Designing a minibinder against a Methylophilus phosphohistidine phosphatase

The target is a phosphohistidine phosphatase from Methylophilus, or possibly one domain of it. The site combines an exposed strand, nonpolar patches and charged loops. All structures here are predicted, and every outcome reflects a model's scoring of the interface rather than a measurement.

Target sequence: MAVRNLILWRHAEAEDLLHGHSDLERALTKKGHKQAKQMAAWLKKYLPKQTYAMVSPALRTKETAAYWADGWQEENRLAPERPLQPILQLLEQSPFEHIMLVGHQPWIGELAAQCLGMEDTQLSIKKGAVWWLRLPKSGPPYKLYSVQSPDLVE

Starting binder, 68 residues: MERYRLPDGITAIILPLEDGRHPYLLILRYGDNVAEVFATPDRFIVRTSDDDVIDAESLEEVAALIKR

The predicted pose of the binder on its target:
């Protein structure tokens, strides 16, 4: 496992599921667009260069990621309600040193907990927030480098 | 992971942060109430479950906020 910087970005605020519409079609609210834009500005300033981004196929995650860059990979294993194990395998097989995942609770918080060595703990990543994990040279578990929220971005 | 002794009924997860801004993120739970606290030795930035952001100067003040 060679991913040294794992950046977890939960989609910004999204519209409620409308009667007769699919969950995947939920778009960001006006507030959600502002949240994503603010966080993307921080990410552009501080992320490692050459960060490889993978994004859930849901509209809300794609709209969030679009504020950061145009060059990301849509990845079905990151869709809502997906099990954690295939995501772990994706990371284990990755050739990239720096990876950002744009996704959803609960899997995004479960991934954070597992990487931090806290599998029996539920961690809730807030909408629009970024949790940045770093792998020490000594190996697992990851350490928590930074947590940023749209409301508190500096 | 440091252990905090807090008033009865509050549980805490303490996460060291390494970006040099705040030494710790605390995740505090009281019943259904969850708060995120960015902590330095003498200042606490509290994000409540309602997404309010409040400056606090002591753990006693933080505890009072989460118990509401």
């Amino acid at each position: 496992m060679a991913v040294r910087n794992l950046i977890l970005w939960r989609h910004a605020e999204a519209e409620d599921l409308l009667h007769g519409h699919s969950d995947l079609e939920r778009a960001l609210t006006k507030k959600g667009h502002k949240q994503a834009k603010q966080m993307a500005a921080w990410l552009k300033k501080y992320l490692p260069k050459q960060t490889y981004a993978m994004v859930s196929p849901a509209l809300r995650t794609k709209e969030t990621a679009a504020y950061w860059a145009d060059g990301w990979q849509e990845e079905n294993r990151l869709a809502p309600e997906r099990p954690l194990q295939p995501i772990l395998q994706l990371l284990e097989q990755s050739p990239f040193e720096h990876i950002m995942l744009v996704g959803h609770q609960p899997w995004i918080g479960e991934l954070a907990a597992q990487c931090l060595g806290m599998e029996d703990t539920q961690l809730s990543i807030k909408k629009g927030a970024v949790w940045w994990l770093r792998l020490p040279k000594s190996g697992p578990p990851y350490k928590l480098y930074s947590v940023q929220s749209p409301d508190l971005v500096e | 992971m440091e252990r905090y002794r807090l008033p009865d009924g509050i549980t805490a997860i303490i996460l060291p942060l390494e970006d040099g801004r705040h030494p710790y993120l605390l995740i505090l739970r009281y019943g259904d109430n969850v708060a995120e606290v960015f902590a330095t030795p003498d200042r606490f930035i509290v994000r409540t479950s309602d997404d309010d952001v409040i400056d606090a100067e002591s753990l006693e003040e933080v505890a009072a906020l989460i118990k509401r």

At the start, binder E18 and D19 make backbone hydrogen bonds to the target strand at L144 and Y145. Binder L15 and L25 lie against target W131, while F38, I45 and V53 gather around target L152. Each trial modifies the best design so far, called the parent sequence. Substitutions are always in the binder.

Trial 1 changes L to I at position 17, D to S at 19 and D to E at 52, and is superior by the score. In the binder's loop, I17 rests on target S146, where leucine met L144. S19 gives up aspartate's hydrogen bond to S146 but keeps the backbone bond to Y145, while position 52 stays off the target. No single substitution can be credited, and all three enter the parent sequence.

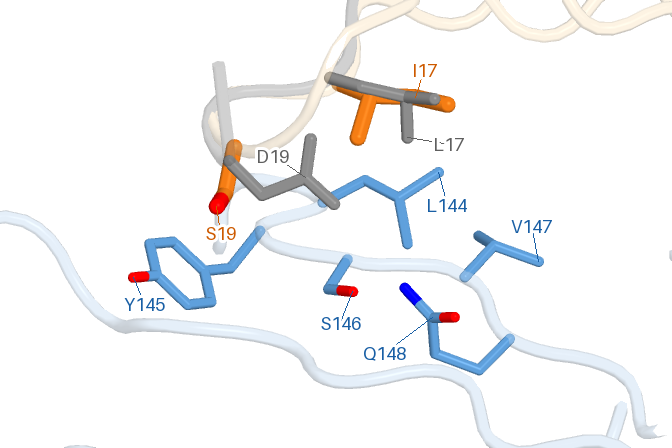
D to S at 19 and L to I at 17 beside target L144 to Q148, with old side chains gray, new ones orange and target residues blue. The close-ups each come from a single predicted structure, whose polar contacts are dashed; only those that persist from model to model count as bonds in the text.

Trial 2 combines R to F at position 21 with F to Q at 38, and the calculation strongly disfavors it. Position 21 only grazes target E154 either way. Binder F38 covered target V147 and L152, which polar glutamine hardly reaches, so lost nonpolar packing is the likely cost.

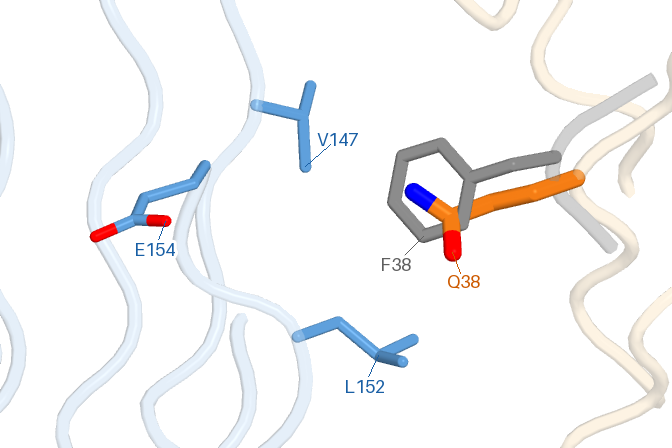
F to Q at 38, near target V147, L152 and E154.

Trial 3, with I to T at position 13, E to S at 18 and G to A at 20, is far inferior by the score. The model cannot place this binder reliably. In the parent, I13 touches target T121 and E18 lies along K143 and Y145, so shortening them may remove support.

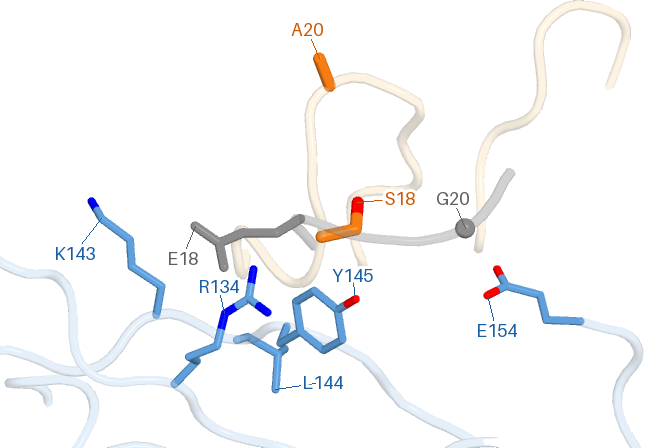
E to S at 18 and G to A at 20, overlaid on the parent's pose near target K143 to Y145 and E154.

Trial 4 makes L to R at position 15, E to D at 18 and F to W at 38. It is heavily disfavored, with no dependable binding mode. Binder L15 normally sits among target M118, W131 and L144, an unpromising place for a charge, though the other substitutions may also contribute.

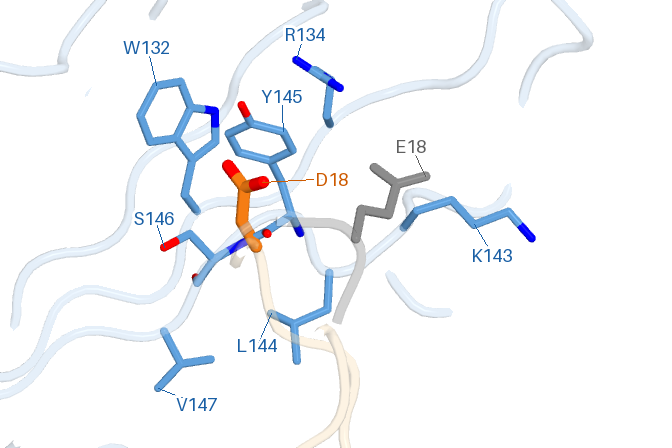
E to D at 18, overlaid on the parent's pose beside target R134 and K143 to V147.

In trial 5, P to F at position 16 and E to D at 18 score far below the parent, and the pose is uncertain. Binder P16 only brushes target L144 but may shape the backbone beside the strand pairing. Aspartate at 18 keeps the charge, with less length to lay against target K143 and Y145.

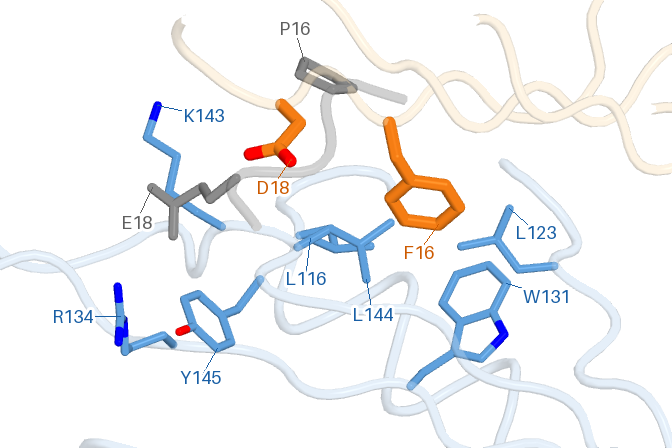
E to D at 18 and P to F at 16, overlaid on the parent's pose near target W131 and K143 to Y145.

Trial 6 pairs I to T at position 13 with V to S at 53, and is much inferior by the score. Binder T13 loses isoleucine's packing on target T121 and only skims M118, while S53 leaves target L152. Thinner nonpolar contact on both sides of the site may explain the drop.

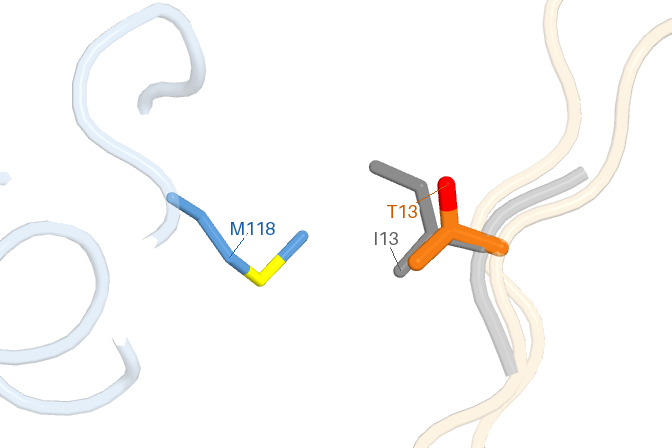
I to T at 13 near target M118, with the old binder overlaid on the new pose.

Trial 7 brings S to K at position 19 and R to Q at 47, which the calculation strongly disfavors. No reliable complex emerges. Lysine puts a long, charged chain beside the pairing with target Y145, and glutamine cannot keep R47's salt bridge to target D151. This trial alone cannot separate the two.

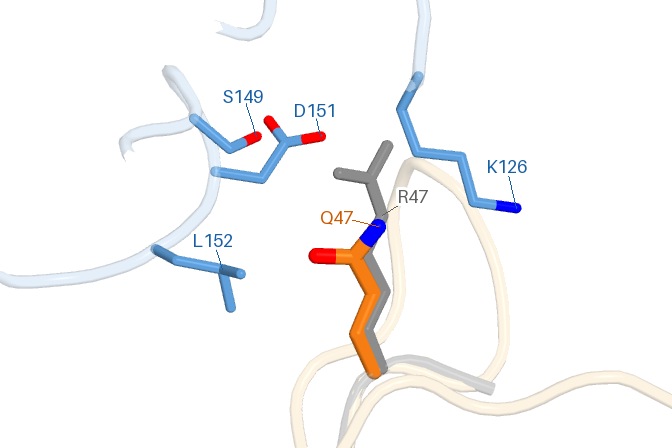
R to Q at 47, overlaid on the parent's pose among target K126, S149, D151 and L152.

Trial 8 changes M to I at position 1, I to V at 13 and F to Y at 38, and is inferior by the score. Binder I1 adds contact with target L116, and Y38 still covers V147 and L152. However, the shorter V13 scarcely reaches target T121, and binder V53 leaves L152. Those losses may outweigh the gain.

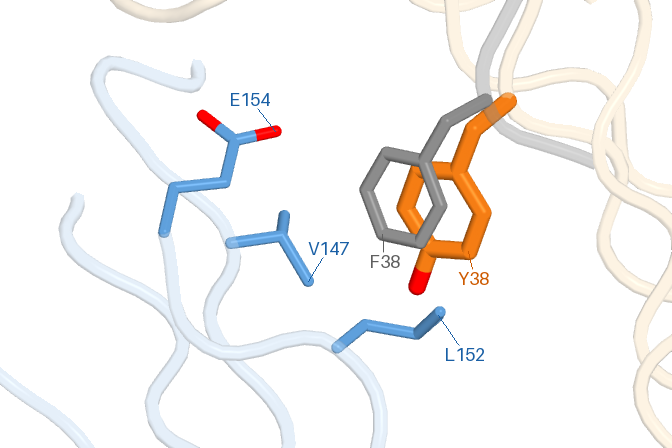
F to Y at 38, beside target V147, L152 and E154.

Trial 9, with M to W at position 1, R to N at 21 and I to V at 45, leaves the score about level. Binder W1 stays on target M118 and adds a hydrogen bond to the G117 backbone. N21 drops a marginal contact, and V45 still meets target L152. These positions seem tolerant, but the parent sequence stays.

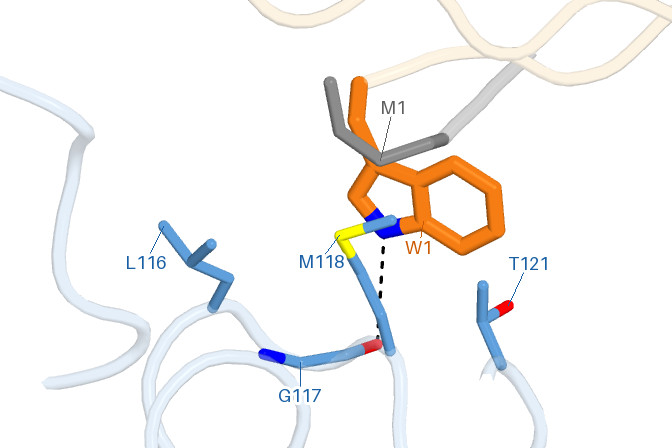
M to W at 1, near target L116, G117, M118 and T121.

Trial 10 joins E to N at position 36 with R to Q at 47, and the calculation favors it. Binder N36 trades packing on target K126 for a hydrogen bond to the S124 backbone. Q47 stays against K126 and hydrogen bonds to target D151, replacing arginine's salt bridge and its bond to S149. Neutral amides may suit this patch of mixed charge. Both are carried forward, and glutamine's success here casts suspicion on K19 in trial 7.

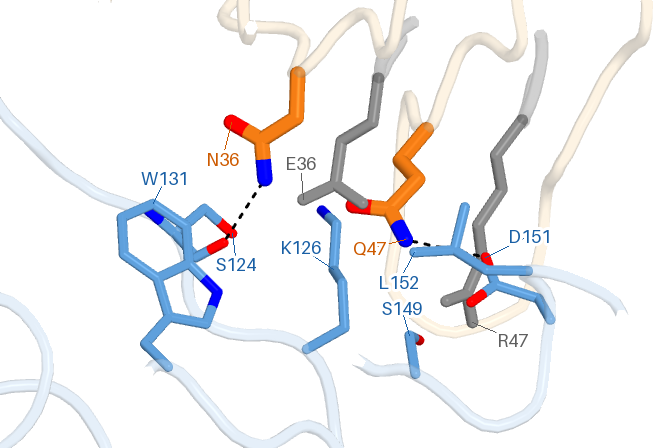
R to Q at 47 and E to N at 36, with target S124, K126, S149 and D151.

For trial 11, L to R at position 25 and N to P at 36 give a far inferior score and no trustworthy pose. Arginine brings charge to where binder L25 meets target W131 and L144. Proline cannot make asparagine's bond to target S124 and may distort the binder's own strand.

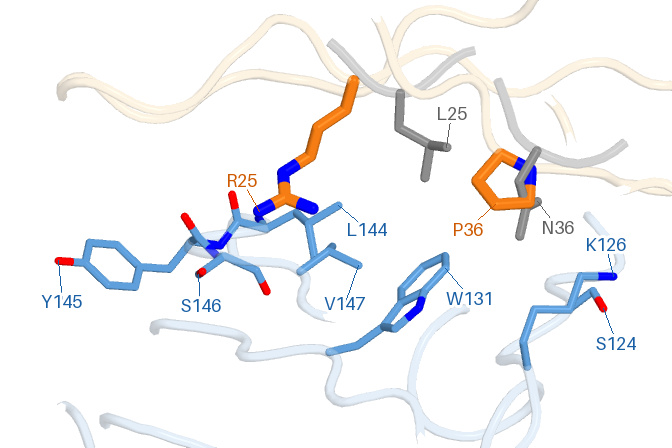
L to R at 25 and N to P at 36, overlaid on the parent's pose near target S124, W131 and L144.

Trial 12 introduces E to I at position 18, L to F at 25 and F to W at 38, and is strongly disfavored. The binder shifts. I18 keeps its backbone bond to target L144 but loses that to Y145, and F25 leaves target W131 and L144. W38 still covers target V147 and L152. The bulkier rings may not fit the original pose.

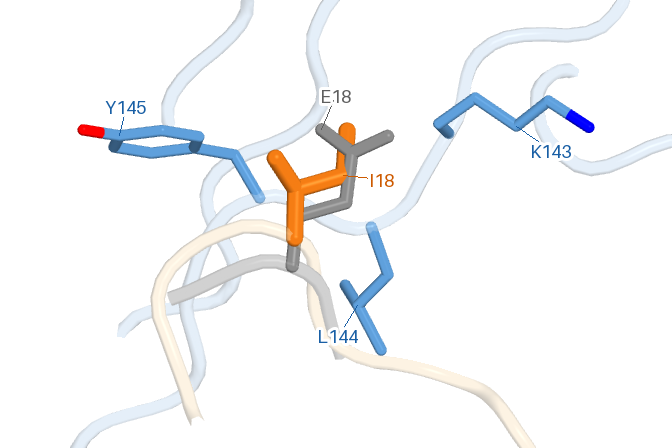
E to I at 18, against target K143, L144 and Y145.

Trial 13 uses R to S at position 21 and V to S at 53, and is neither favored nor disfavored. Binder R21's salt bridge with target E154, present in the current parent, disappears. S53 adds a hydrogen bond to target D151, which valine only touched. Loss and gain may cancel, and neither substitution is kept.

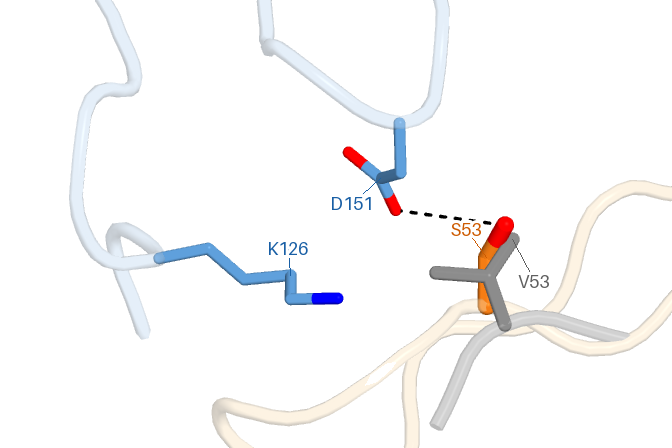
V to S at 53, near target K126 and D151.

Trial 14 changes E to W at position 18, S to V at 19 and R to Q at 29, with essentially no change in score. Binder W18 and V19 preserve the backbone bonds to target L144 and Y145, and Q29, like arginine, only brushes Q122. Position 18 thus seems not to need a negative charge. The parent sequence is retained.

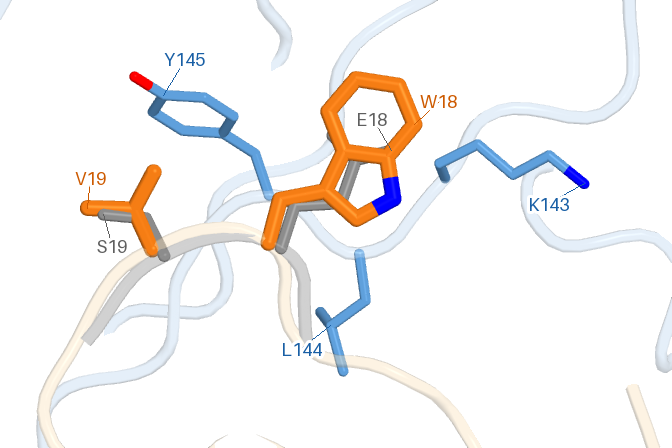
E to W at 18 and S to V at 19, along target K143 to Y145.

Trial 15, with R to E at position 3, E to K at 18 and Q to N at 47, is far inferior by the score. The model finds no convincing placement. The charge reversals would set binder E3 near target D120, formerly arginine's salt bridge partner, and binder K18 near target K143, so repulsion is plausible. N47 may also fall short of target D151.

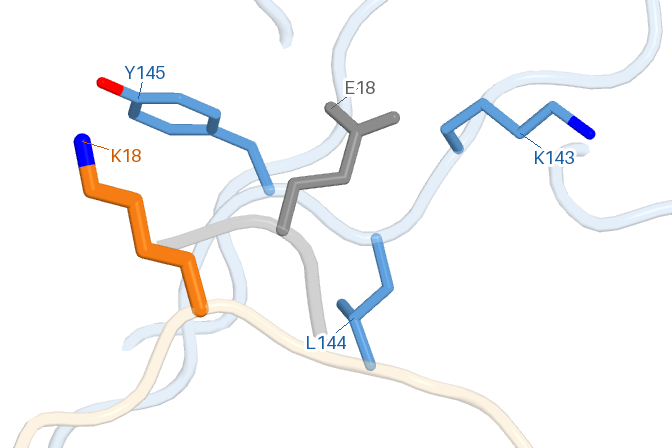
E to K at 18, overlaid on the parent's pose beside target K143 to Y145.

Trial 16 combines A to K at position 39 with V to S at 53, and is favored by the calculation. Binder S53 again hydrogen bonds to target D151, this time with R21 retained, and binder S49 gains a backbone hydrogen bond with target K126. Position 39 has no lasting target contact before or after, so its role is unexplained. Both substitutions join the parent sequence.

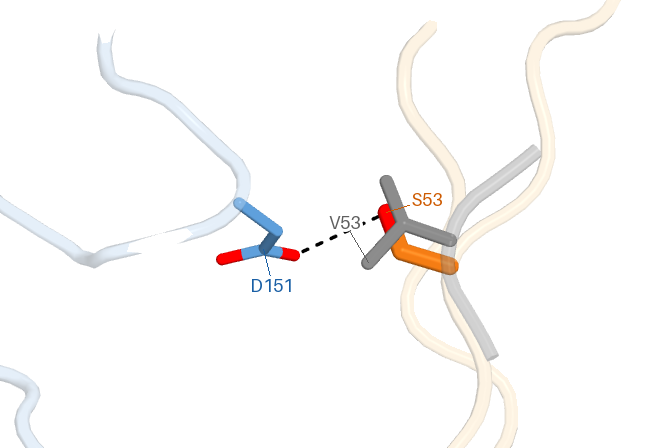
V to S at 53, next to target D151.

In trial 17, S to D at position 49 and L to I at 65 prove inferior by the score. Despite its complementary charge, binder D49 hardly touches target K126, and serine's backbone hydrogen bond is gone. That is the likelier cause, since position 65 lies in the binder's helix, off the interface.

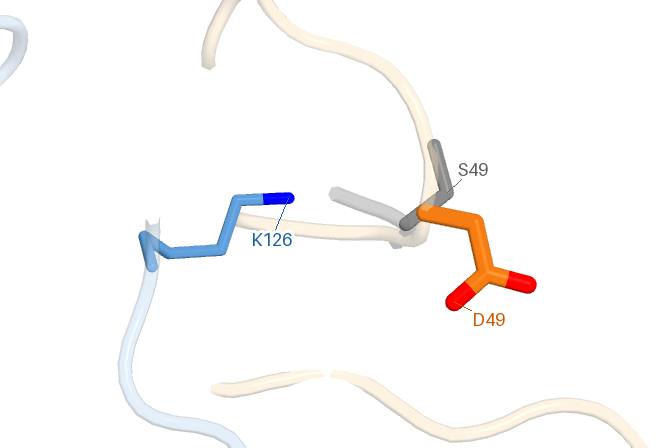
S to D at 49, near target K126.

Trial 18 makes I to M at position 17 and S to N at 53, and the calculation disfavors it. Binder M17 meets the same target residues as isoleucine, L144, S146 and V147. N53 keeps the hydrogen bond to target D151 but loses the packing there. Binder R3, I13 and L25 also lose contacts, suggesting a less snug fit overall.

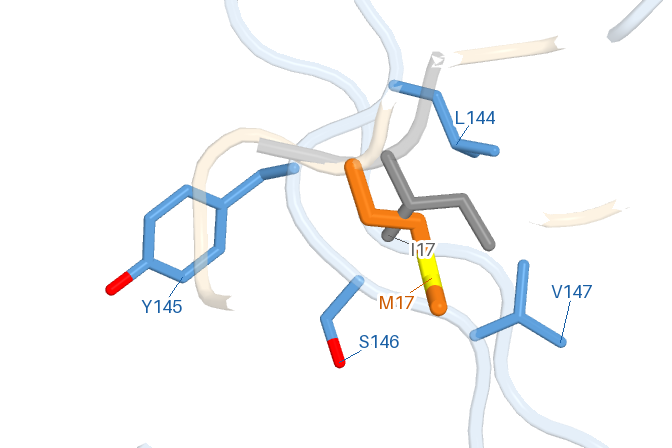
I to M at 17, against target L144 to V147.

The best design comes from trial 16. It carries I17, S19, N36, K39, Q47, E52 and S53, has a confidently predicted interface, and is far superior to the start by the score.

Final sequence: MERYRLPDGITAIILPIESGRHPYLLILRYGDNVANVFKTPDRFIVQTSDDESIDAESLEEVAALIKR

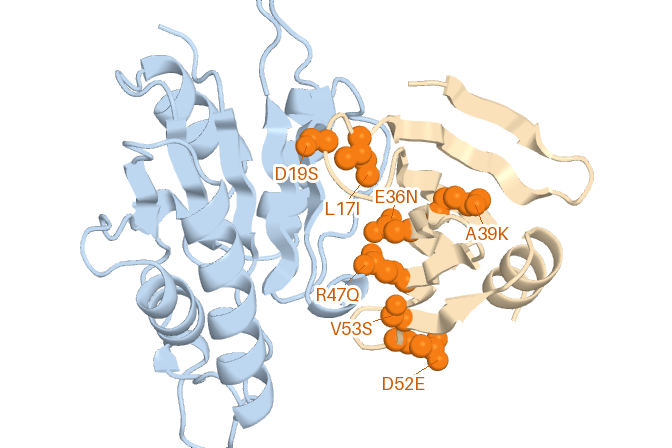
The final complex, with the target pale blue, the binder pale orange and side chains that differ from the start as orange spheres.

The predictions favor a binder that pairs its backbone at positions 18 and 19 with target L144 and Y145. Glutamate or tryptophan at 18 and serine or valine at 19 are compatible with that. Around the pairing, they favor nonpolar side chains: binder I13 and L15 on target M118, I17 along the strand, L25 on W131, and F38 with I45 on L152. The polar edge suits neutral hydrogen bonders, with binder N36 at target S124, S49 at K126, and Q47 and S53 at D151. Binder R3, R21, D50 and D51 form modelled salt bridges with target D120, E154, R10 and K127, respectively.

Since every trial bundles substitutions, the cautions are inferences. The predictions argue against charge or extra bulk at binder positions 15 and 25, smaller residues at 13, short side chains at 18, lysine at 18 or 19, proline at 36, aspartate at 49, and replacing F38 with glutamine, tyrosine or tryptophan.